The target is a bacterial ADP-ribosylation/crystallin J1 protein, or possibly one domain of it, and the binder is an antibody Fv.

Target sequence: MELFRPVGEKELELIKQAGWRSFPPRLPEQPIFYPVLNARYAGEIAGRWNTKDANSGFKGYVTRFAVEDEYISRFEPHQAGASYHMEYWIPAEELAEFNRHIVGEIEVIQTFE

Starting design: VH: QVQLQESGPGLVKPSETLSLTCTVSGFSDDLYDDHWVRQAPGKGLEWLGVIYEDGDTKYNTPFTSRLTISVDTSKNQFSLKLSSVTAADTAVYYCARETLRGLGHWGQGTLVTVSS VL: EIVLTQSPDFQSVTPKEKVTITCRASQSVLLGLHWYQQKPDQSPKLLIKHGKVLLSGIPSRFSGSGSGTDFTLTINSLEAEDAATYYCQQSYTQIYTFGQGTKLEIK

Structure prediction before any mutation:
């Protein structure tokens, strides 16, 4: 299943250091990891939020990746706004397992500044 | 800083339509959803509904036939219309904006009394 | 509809005491639960999001815990200004619901 995630420059650097195969652990104030179901939604976050966030280095990146269908079927997608604002809610403590089910590499498909 | 302010009549007659406007100032181009919440005197908070940036809406189940939430982006306003009101609709009405998950920005509230 | 049941409905408390307020959801809301404080004649104020994330500017005596169906708001050394009504609210579904509220008064 193809998923997307908007990231800032710091998270992107950690993804690069991990060989483009995993997302970094969440901070204590980030109890949920939010992969999204479409690039449009990820682009809105990266372009509007990450470009204004100091911890993101004022830059936003849309990443694209795939996960095993059987693994992601354990979760329910959530509508967080408009009809295309679809996302999964992955508990931070499950992110290590989530990363093991990523297929191939995490790719940057769009950038914002 | 984002600020919200409710406006509209404080008195509405039974069977008529309650109409309120929320004016948003301090615009940000963050993602947001805009909500209406009410509180009957001495009672708890009751969520009424939401309007998303694309104009789509979701209403609490008891209100689906009476409630309309709309947006006027040219005026930075969103509005509430509640038709066929009764005394049970007497409440303080709040507008609220959700920008970071959770209703972080609230208006001061406006009391609407339904009375003949 | 997801029903949130708070306990207790009312509590009279002494300053400096530890206070706990619970919120039970009728089905799992994962971490889609938030806590609000409302003082008399004021708008609600968001204190804690995602069950445990304290908002900026909220005193560190406030904390939240839990996930799924059982959540707790804790005030570890009650101050007089903490007298208020506290609400939990879920955003797991698109139709948000609030708990019935817990009123704290200073004894």
């Amino acid at each position: 299943m193809e998923l997307f995630r908007p990231v800032g420059e710091k998270e992107l650097e950690l993804i690069k250091q991990a060989g483009w195969r995993s997302f970094p652990p969440r901070l204590p104030e980030q109890p949920i990891f939010y992969p999204v179901l479409n690039a449009r939604y990820a682009g809105e976050i990266a372009g509007r939020w990450n470009t204004k966030d100091a911890n993101s280095g004022f830059k936003g990146y849309v990443t694209r990746f795939a996960v095993e269908d059987e693994y992601i079927s354990r979760f329910e997608p959530h509508q967080a706004g408009a009809s295309y604002h679809m996302e999964y809610w992955i508990p931070a403590e499950e992110l290590a397992e989530f990363n093991r089910h990523i297929v191939g590499e995490i790719e940057v498909i769009q950038t914002f500044e | 800083q984002v600020q919200l302010q409710e406006s509209g009549p404080g008195l509405v007659k039974p069977s008529e339509t309650l109409s309120l406007t929320c004016t948003v100032s301090g615009f940000s181009d963050d993602l947001y959803d805009d909500h209406w919440v009410r509180q009957a005197p001495g009672k708890g908070l009751e969520w009424l509904g939401v309007i998303y940036e694309d104009g789509d809406t979701k209403y609490n189940t008891p209100f689906t036939s009476r409630l309309t939430i709309s947006v006027d982006t040219s005026k930075n306003q969103f509005s509430l219309k509640l038709s066929s009101v009764t005394a049970a609709d007497t409440a303080v009405y709040y507008c609220a904006r959700e920008t970071l998950r959770g209703l972080g920005h609230w208006g001061q509230g406006t009391l609407v009394t339904v009375s003949s | 509809e997801i029903v949130l049941t708070q306990s207790p409905d009312f509590q009279s408390v002494t300053p400096k005491e530890k206070v706990t307020i619970t919120c039970r959801a009728s089905q799992s809301v994962l971490l889609g639960l938030h806590w609000y404080q409302q003082k008399p004649d004021q708008s609600p104020k968001l204190l804690i999001k995602h069950g445990k994330v304290l908002l900026s500017g909220i005193p560190s005596r406030f904390s939240g815990s839990g996930s799924g169906t059982d959540f707790t708001l804790t005030i570890n050394s009650l101050e007089a200004e903490d007298a208020a009504t506290y609400y939990c609210q879920q955003s797991y579904t698109q139709i948000y619901t609030f708990g019935q509220g817990t009123k704290l008064e200073i004894k």

The site has a helical part, including Glu44, Ile45, Arg48, Trp49 and Lys52, and loops that run from Pro28 to Tyr34 and from His78 to Trp89. Numbering is sequential along each chain. Binder residues are marked VH or VL, and unmarked residues belong to the target. All structures and outcomes here are computed predictions, and none has been checked by experiment.

## Trial 1: VH D30T

VH Asp30, in CDR-H1, only grazes Arg48, Trp49 and Lys52. With D30T included, the binder is predicted to outbind the starting design, and the mutation is kept. The threonine's backbone hydrogen-bonds to Arg48, so this neutral, branched residue may seat the loop better against the helix.

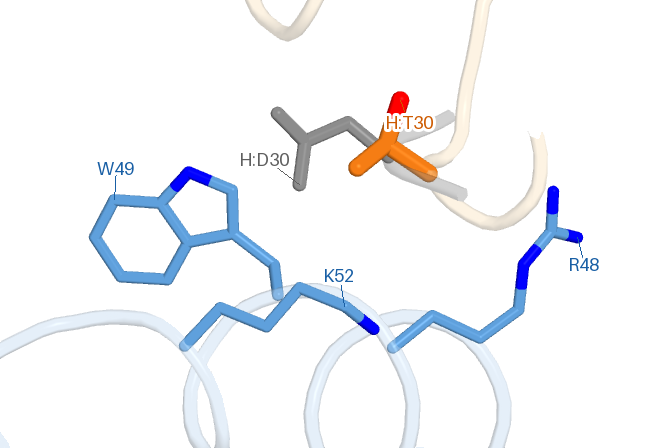
VH D30T near Arg48, Trp49 and Lys52, with the old side chain gray, the new one orange and target residues blue. Only one of the repeated predictions is pictured each time, with dashes for its possible hydrogen bonds; the text goes by what most predictions agree on, which may be fewer bonds.

## Trial 2: VH R101P

VH Arg101, in CDR-H3, lies against Tyr34, hydrogen-bonds to it and forms a salt bridge with Glu87. If R101P is applied, binding is expected to drop sharply, so arginine stays. The variant cannot be placed on the target with confidence. Proline offers neither charge nor reach, and may also distort the loop.

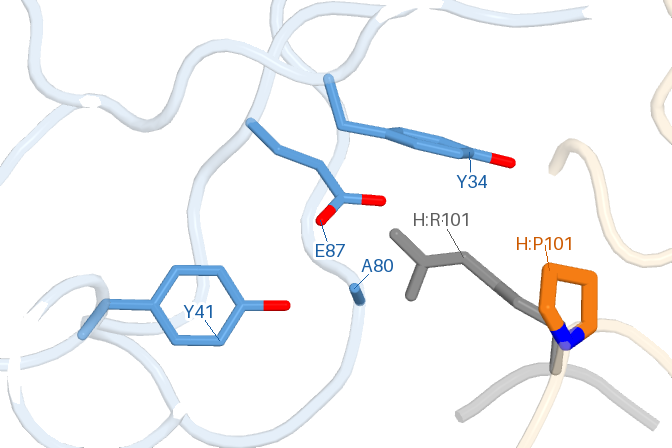
VH R101P with Tyr34, Tyr41, Ala80 and Glu87.

## Trial 3: VL L31W

VL Leu31, in CDR-L1, rests on Pro31 and Ile32. Predicted binding for L31W is far worse than for the best design so far, and the mutation is dropped. No reliable bound structure emerges. The indole is plausibly too bulky for the space leucine fills.

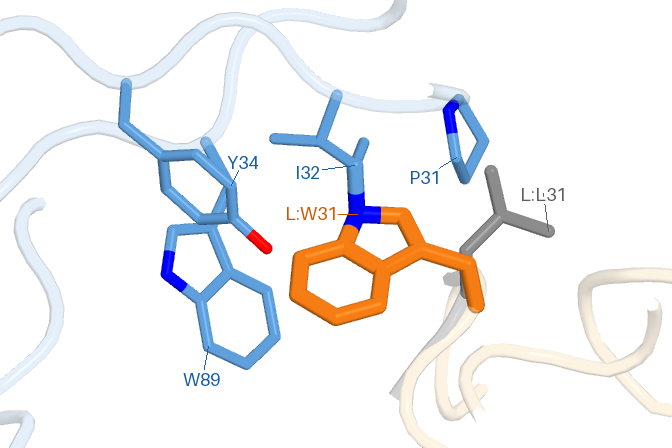
VL L31W with Pro31, Ile32, Tyr34 and Trp89.

## Trial 4: VL S91Y

VL Ser91, in CDR-L3, hardly reaches Trp89. Against the best design so far, S91Y wins on predicted binding and is carried forward. The tyrosine packs against Trp89, probably covering aromatic surface that serine is too short to bury.

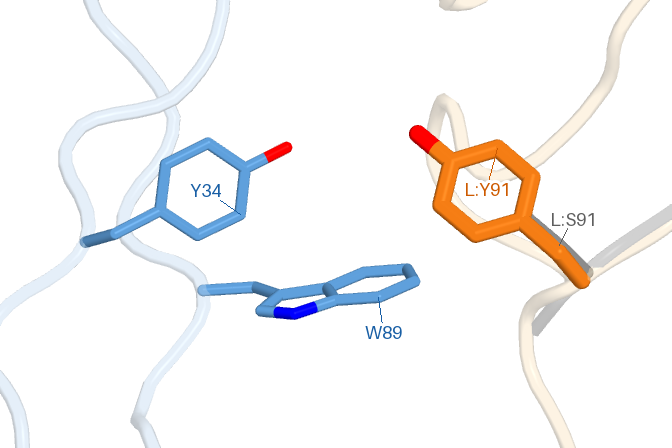
VL S91Y beside Tyr34 and Trp89.

## Trial 5: VH R101H

This mutation replaces VH Arg101, the partner of Tyr34 and Glu87, with histidine. As long as R101H is included, the binder is predicted to fall far short of the best design so far, so it is rejected. Histidine still meets Tyr34, but the salt bridge to Glu87 becomes a hydrogen bond. Together with the proline result, this suggests a need for a long, positively charged side chain.

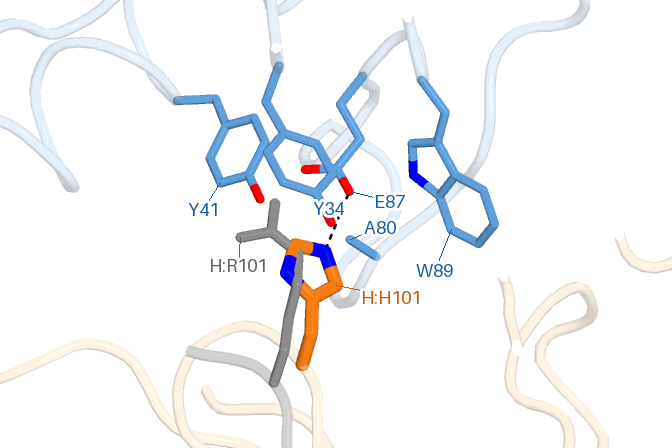
VH R101H with Tyr34, Glu87 and neighboring target residues.

## Trial 6: VH L31I

VH Leu31, in CDR-H1, lies across Glu44, Ile45 and Arg48. If L31I is applied, modelled binding stays about flat, and leucine is retained. Isoleucine touches Glu44 and Arg48 but no longer Ile45. This helical surface seems to accept either aliphatic shape.

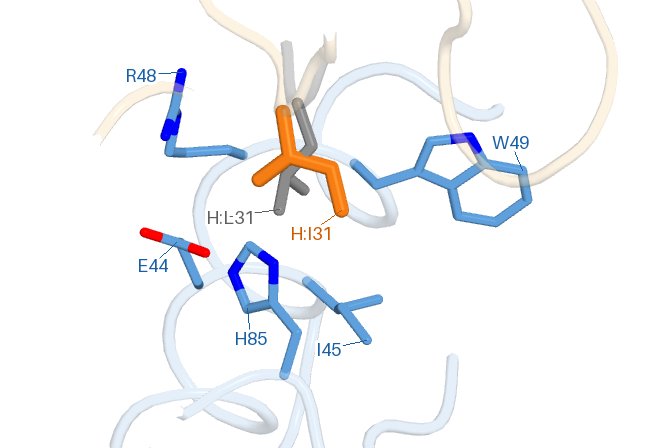
VH L31I with Glu44, Ile45, Arg48, Trp49 and His85.

## Trial 7: VL Y92L

VL Tyr92, in CDR-L3, sits against His78 and Trp89. Computed binding for Y92L is worse than for the best design so far, so tyrosine stays. Leucine reaches both residues too, but a flat ring probably fits these two aromatic partners better.

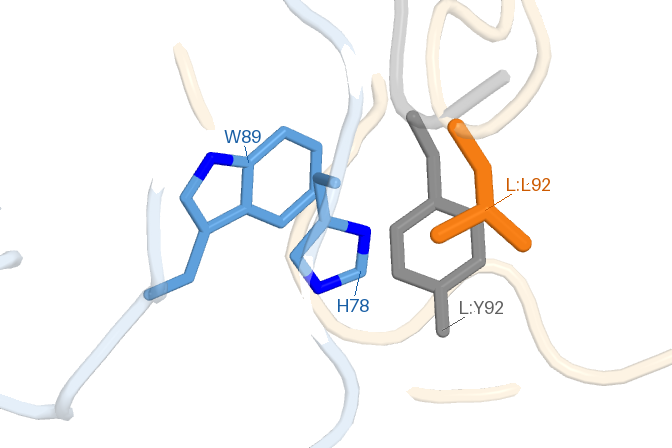
VL Y92L beside His78 and Trp89.

## Trial 8: VH L103I

VH Leu103, in CDR-H3, has no lasting contact with the target. Against the best design so far, L103I is predicted to win on binding, and it is adopted. Isoleucine also stays off the target, so contacts do not explain the gain. Branching nearer the backbone might steady the loop.

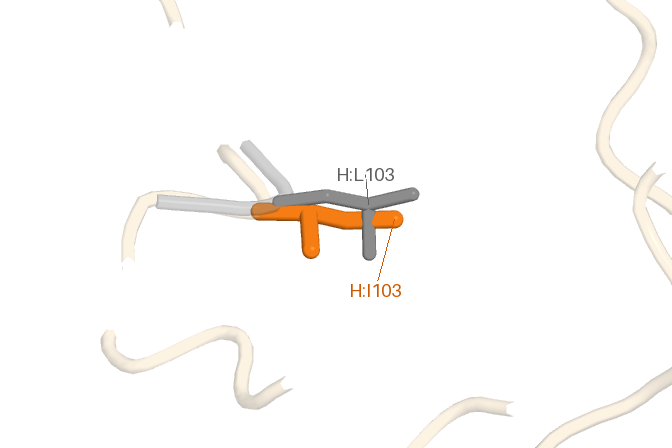
VH L103I, with no target residue near enough to draw.

## Trial 9: VH Y32H

VH Tyr32, in CDR-H1, just brushes Arg48. With Y32H included, the binder is expected to underperform the best design so far, and the mutation is set aside. Histidine makes no consistent target contact. VH Thr30 also loses a hydrogen bond to the backbone of Arg48, and VH Leu31 stops packing against that arginine. The tyrosine may hold its neighbors in position.

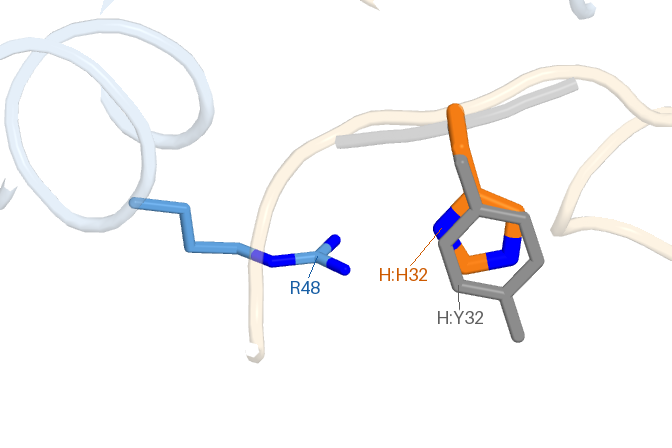
VH Y32H near Arg48.

## Trial 10: VL I95P

VL Ile95, in CDR-L3, does not engage the target in any sustained way. If I95P is applied, predicted binding falls steeply, so isoleucine remains. Proline makes no steady contact either, but the interface shifts around it. VL Leu30 leaves Trp89, VL Leu31 leaves Pro31, and VH Thr30 loses its bond to the Arg48 backbone, while VL His50 gains contact with Ile32 and a hydrogen bond to Tyr34. Proline's constrained backbone may reshape the loop and alter how the Fv sits.

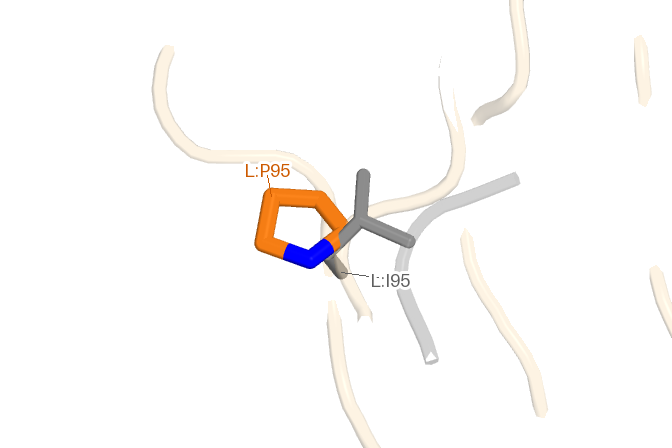
VL I95P, with no target residue close enough to show.

## Trial 11: VH Y52F

VH Tyr52, in CDR-H2, covers Gly81 and Ala82. Predicted binding for Y52F is weaker than for the best design so far, and it is not kept. Phenylalanine covers the same pair, leaving the loss unexplained by contacts. The hydroxyl may help through solvation or by orienting the ring.

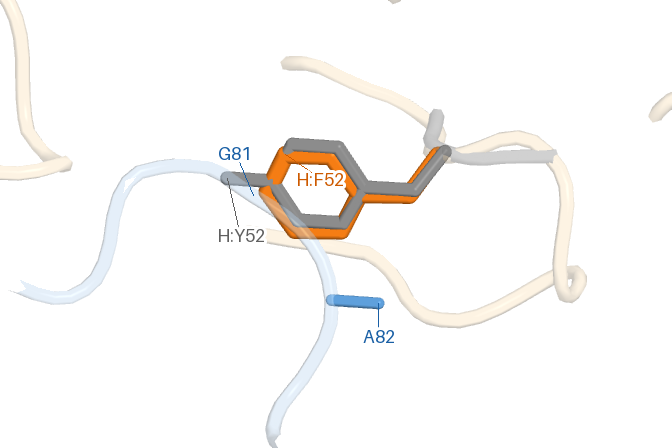
VH Y52F beside Gly81 and Ala82.

## Trial 12: VL V53R

VL Val53, in CDR-L2, nestles against Glu29 and Pro31. Against the best design so far, V53R loses heavily on modelled binding and is discarded. Arginine touches Glu29 without forming a salt bridge and gives up Pro31. A compact nonpolar fit to the proline appears more valuable than an opposite charge near the glutamate.

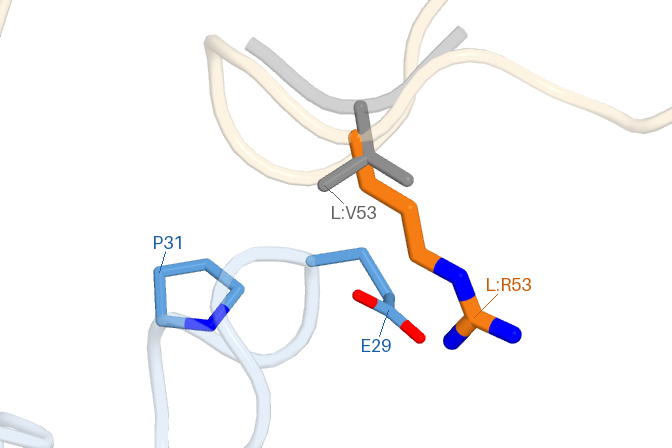
VL V53R beside Glu29 and Pro31.

## Trial 13: VH Y52T

Here threonine replaces VH Tyr52, which lies over Gly81 and Ala82. As long as Y52T is included, the binder is predicted to trail the best design so far by a wide margin, so tyrosine stays. Threonine reaches only Gly81, and a new hydrogen bond from VH Asp56 to the Ser83 backbone does not compensate. Since phenylalanine costs less, a broad ring probably matters for covering these small residues.

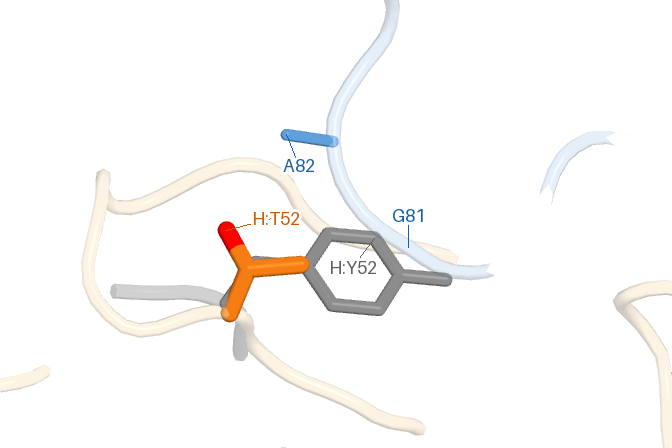
VH Y52T beside Gly81 and Ala82.

## Trial 14: VH G102V

VH Gly102, in CDR-H3, makes no persistent target contact. If G102V is applied, computed binding goes up, and the mutation joins the design. Valine has no steady contact of its own, but VH Leu100 now packs against Ile45. Replacing flexible glycine may favor a loop shape that brings that leucine closer to the helix.

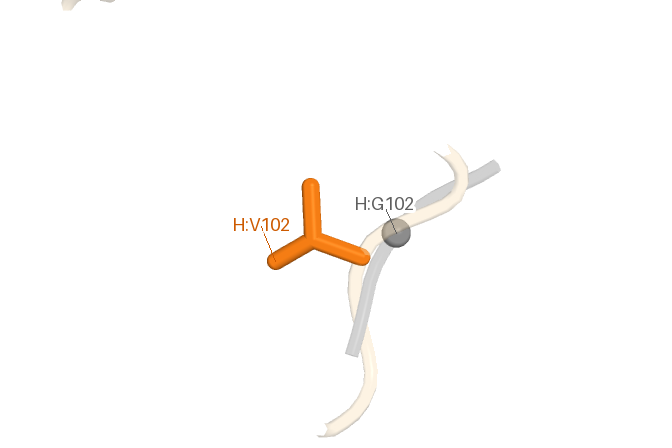
VH G102V, with no target residue within drawing range.

## Trial 15: VL H50F

VL His50, in CDR-L2, leans on Pro31. Expected binding for H50F is worse than for the best design so far, and histidine is retained. Phenylalanine keeps the Pro31 contact, but VH Leu100 loses Ile45 and VH Thr30 loses its bond to the Arg48 backbone. The larger, nonpolar ring may nudge the whole Fv.

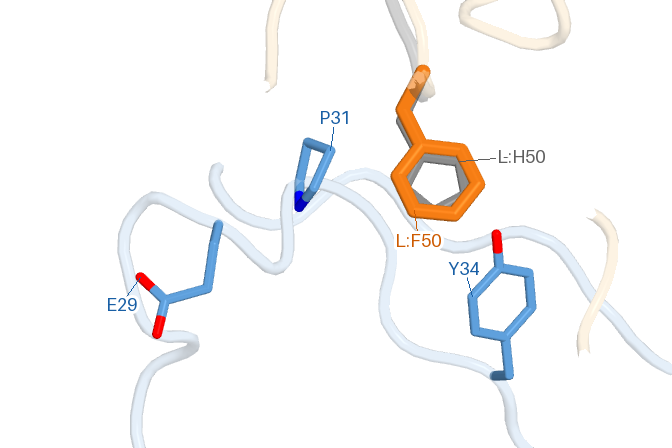
VL H50F with Glu29, Pro31 and Tyr34.

## Trial 16: VH T30D

This mutation restores the starting aspartate in place of VH Thr30, which hydrogen-bonds to Arg48 through its own backbone and also bonds to that arginine's backbone. Against the best design so far, T30D is predicted to lose on binding, so threonine stays. Aspartate keeps only the former bond, and VH Asp29 switches a backbone hydrogen bond from Lys52 to Arg48. A likely reason is that threonine's hydroxyl can donate to a backbone carbonyl, which a carboxylate cannot.

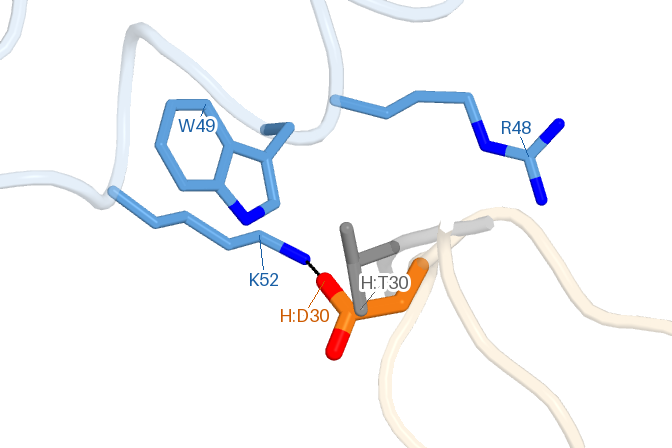
VH T30D near Arg48, Trp49 and Lys52.

## Trial 17: VH Y32Q

Glutamine replaces VH Tyr32, whose contact with Arg48 is marginal. With Y32Q included, the binder is expected to underperform the best design so far, and the mutation is dropped. Glutamine has no stable target contact, and VH Thr30 again loses its bond to the Arg48 backbone. As with histidine, this points to a supporting role for the tyrosine.

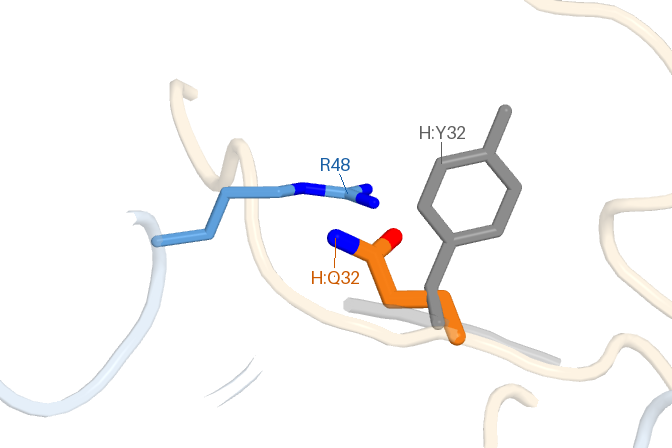
VH Y32Q near Arg48.

## The resulting design

The best design overall comes from trial 14 and carries VH D30T/G102V/L103I with VL S91Y. It is predicted to bind far better than the starting design, and its interface is modelled with confidence.

Final sequence: VH: QVQLQESGPGLVKPSETLSLTCTVSGFSDTLYDDHWVRQAPGKGLEWLGVIYEDGDTKYNTPFTSRLTISVDTSKNQFSLKLSSVTAADTAVYYCARETLRVIGHWGQGTLVTVSS VL: EIVLTQSPDFQSVTPKEKVTITCRASQSVLLGLHWYQQKPDQSPKLLIKHGKVLLSGIPSRFSGSGSGTDFTLTINSLEAEDAATYYCQQYYTQIYTFGQGTKLEIK

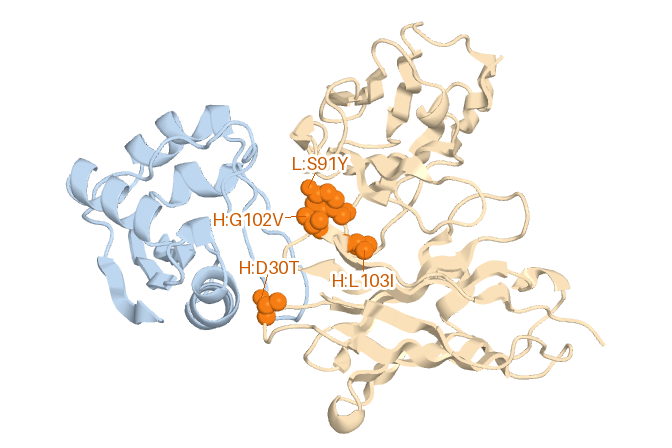
The whole final complex, with the target pale blue, the binder pale orange and side chains that differ from the start as orange spheres.

## What the target wants

On the helical side, the predictions favor hydrogen bonding to Arg48 from VH Thr30, an aliphatic residue at VH 31, and tyrosine at VH 32. VH Asp29 and VH Glu53 form salt bridges with Arg48, and VH Leu100 covers Ile45 and Trp49, though no trial varies these three.

Across the target's loops, they favor arginine at VH 101 for Glu87 and Tyr34, tyrosine at VH 52 over Gly81 and Ala82, and tyrosines at VL 91 and VL 92 around Trp89. Near Pro31, they prefer the modest nonpolar side chains of VL Leu31 and VL Val53, along with VL His50. Away from direct contact, they favor beta-branched residues at VH 102 and VH 103.

The predictions argue against proline at VH 101 or VL 95, extra bulk or charge beside Pro31, replacing the tyrosines at VH 32, VH 52 or VL 92, and giving up the salt bridge to Glu87.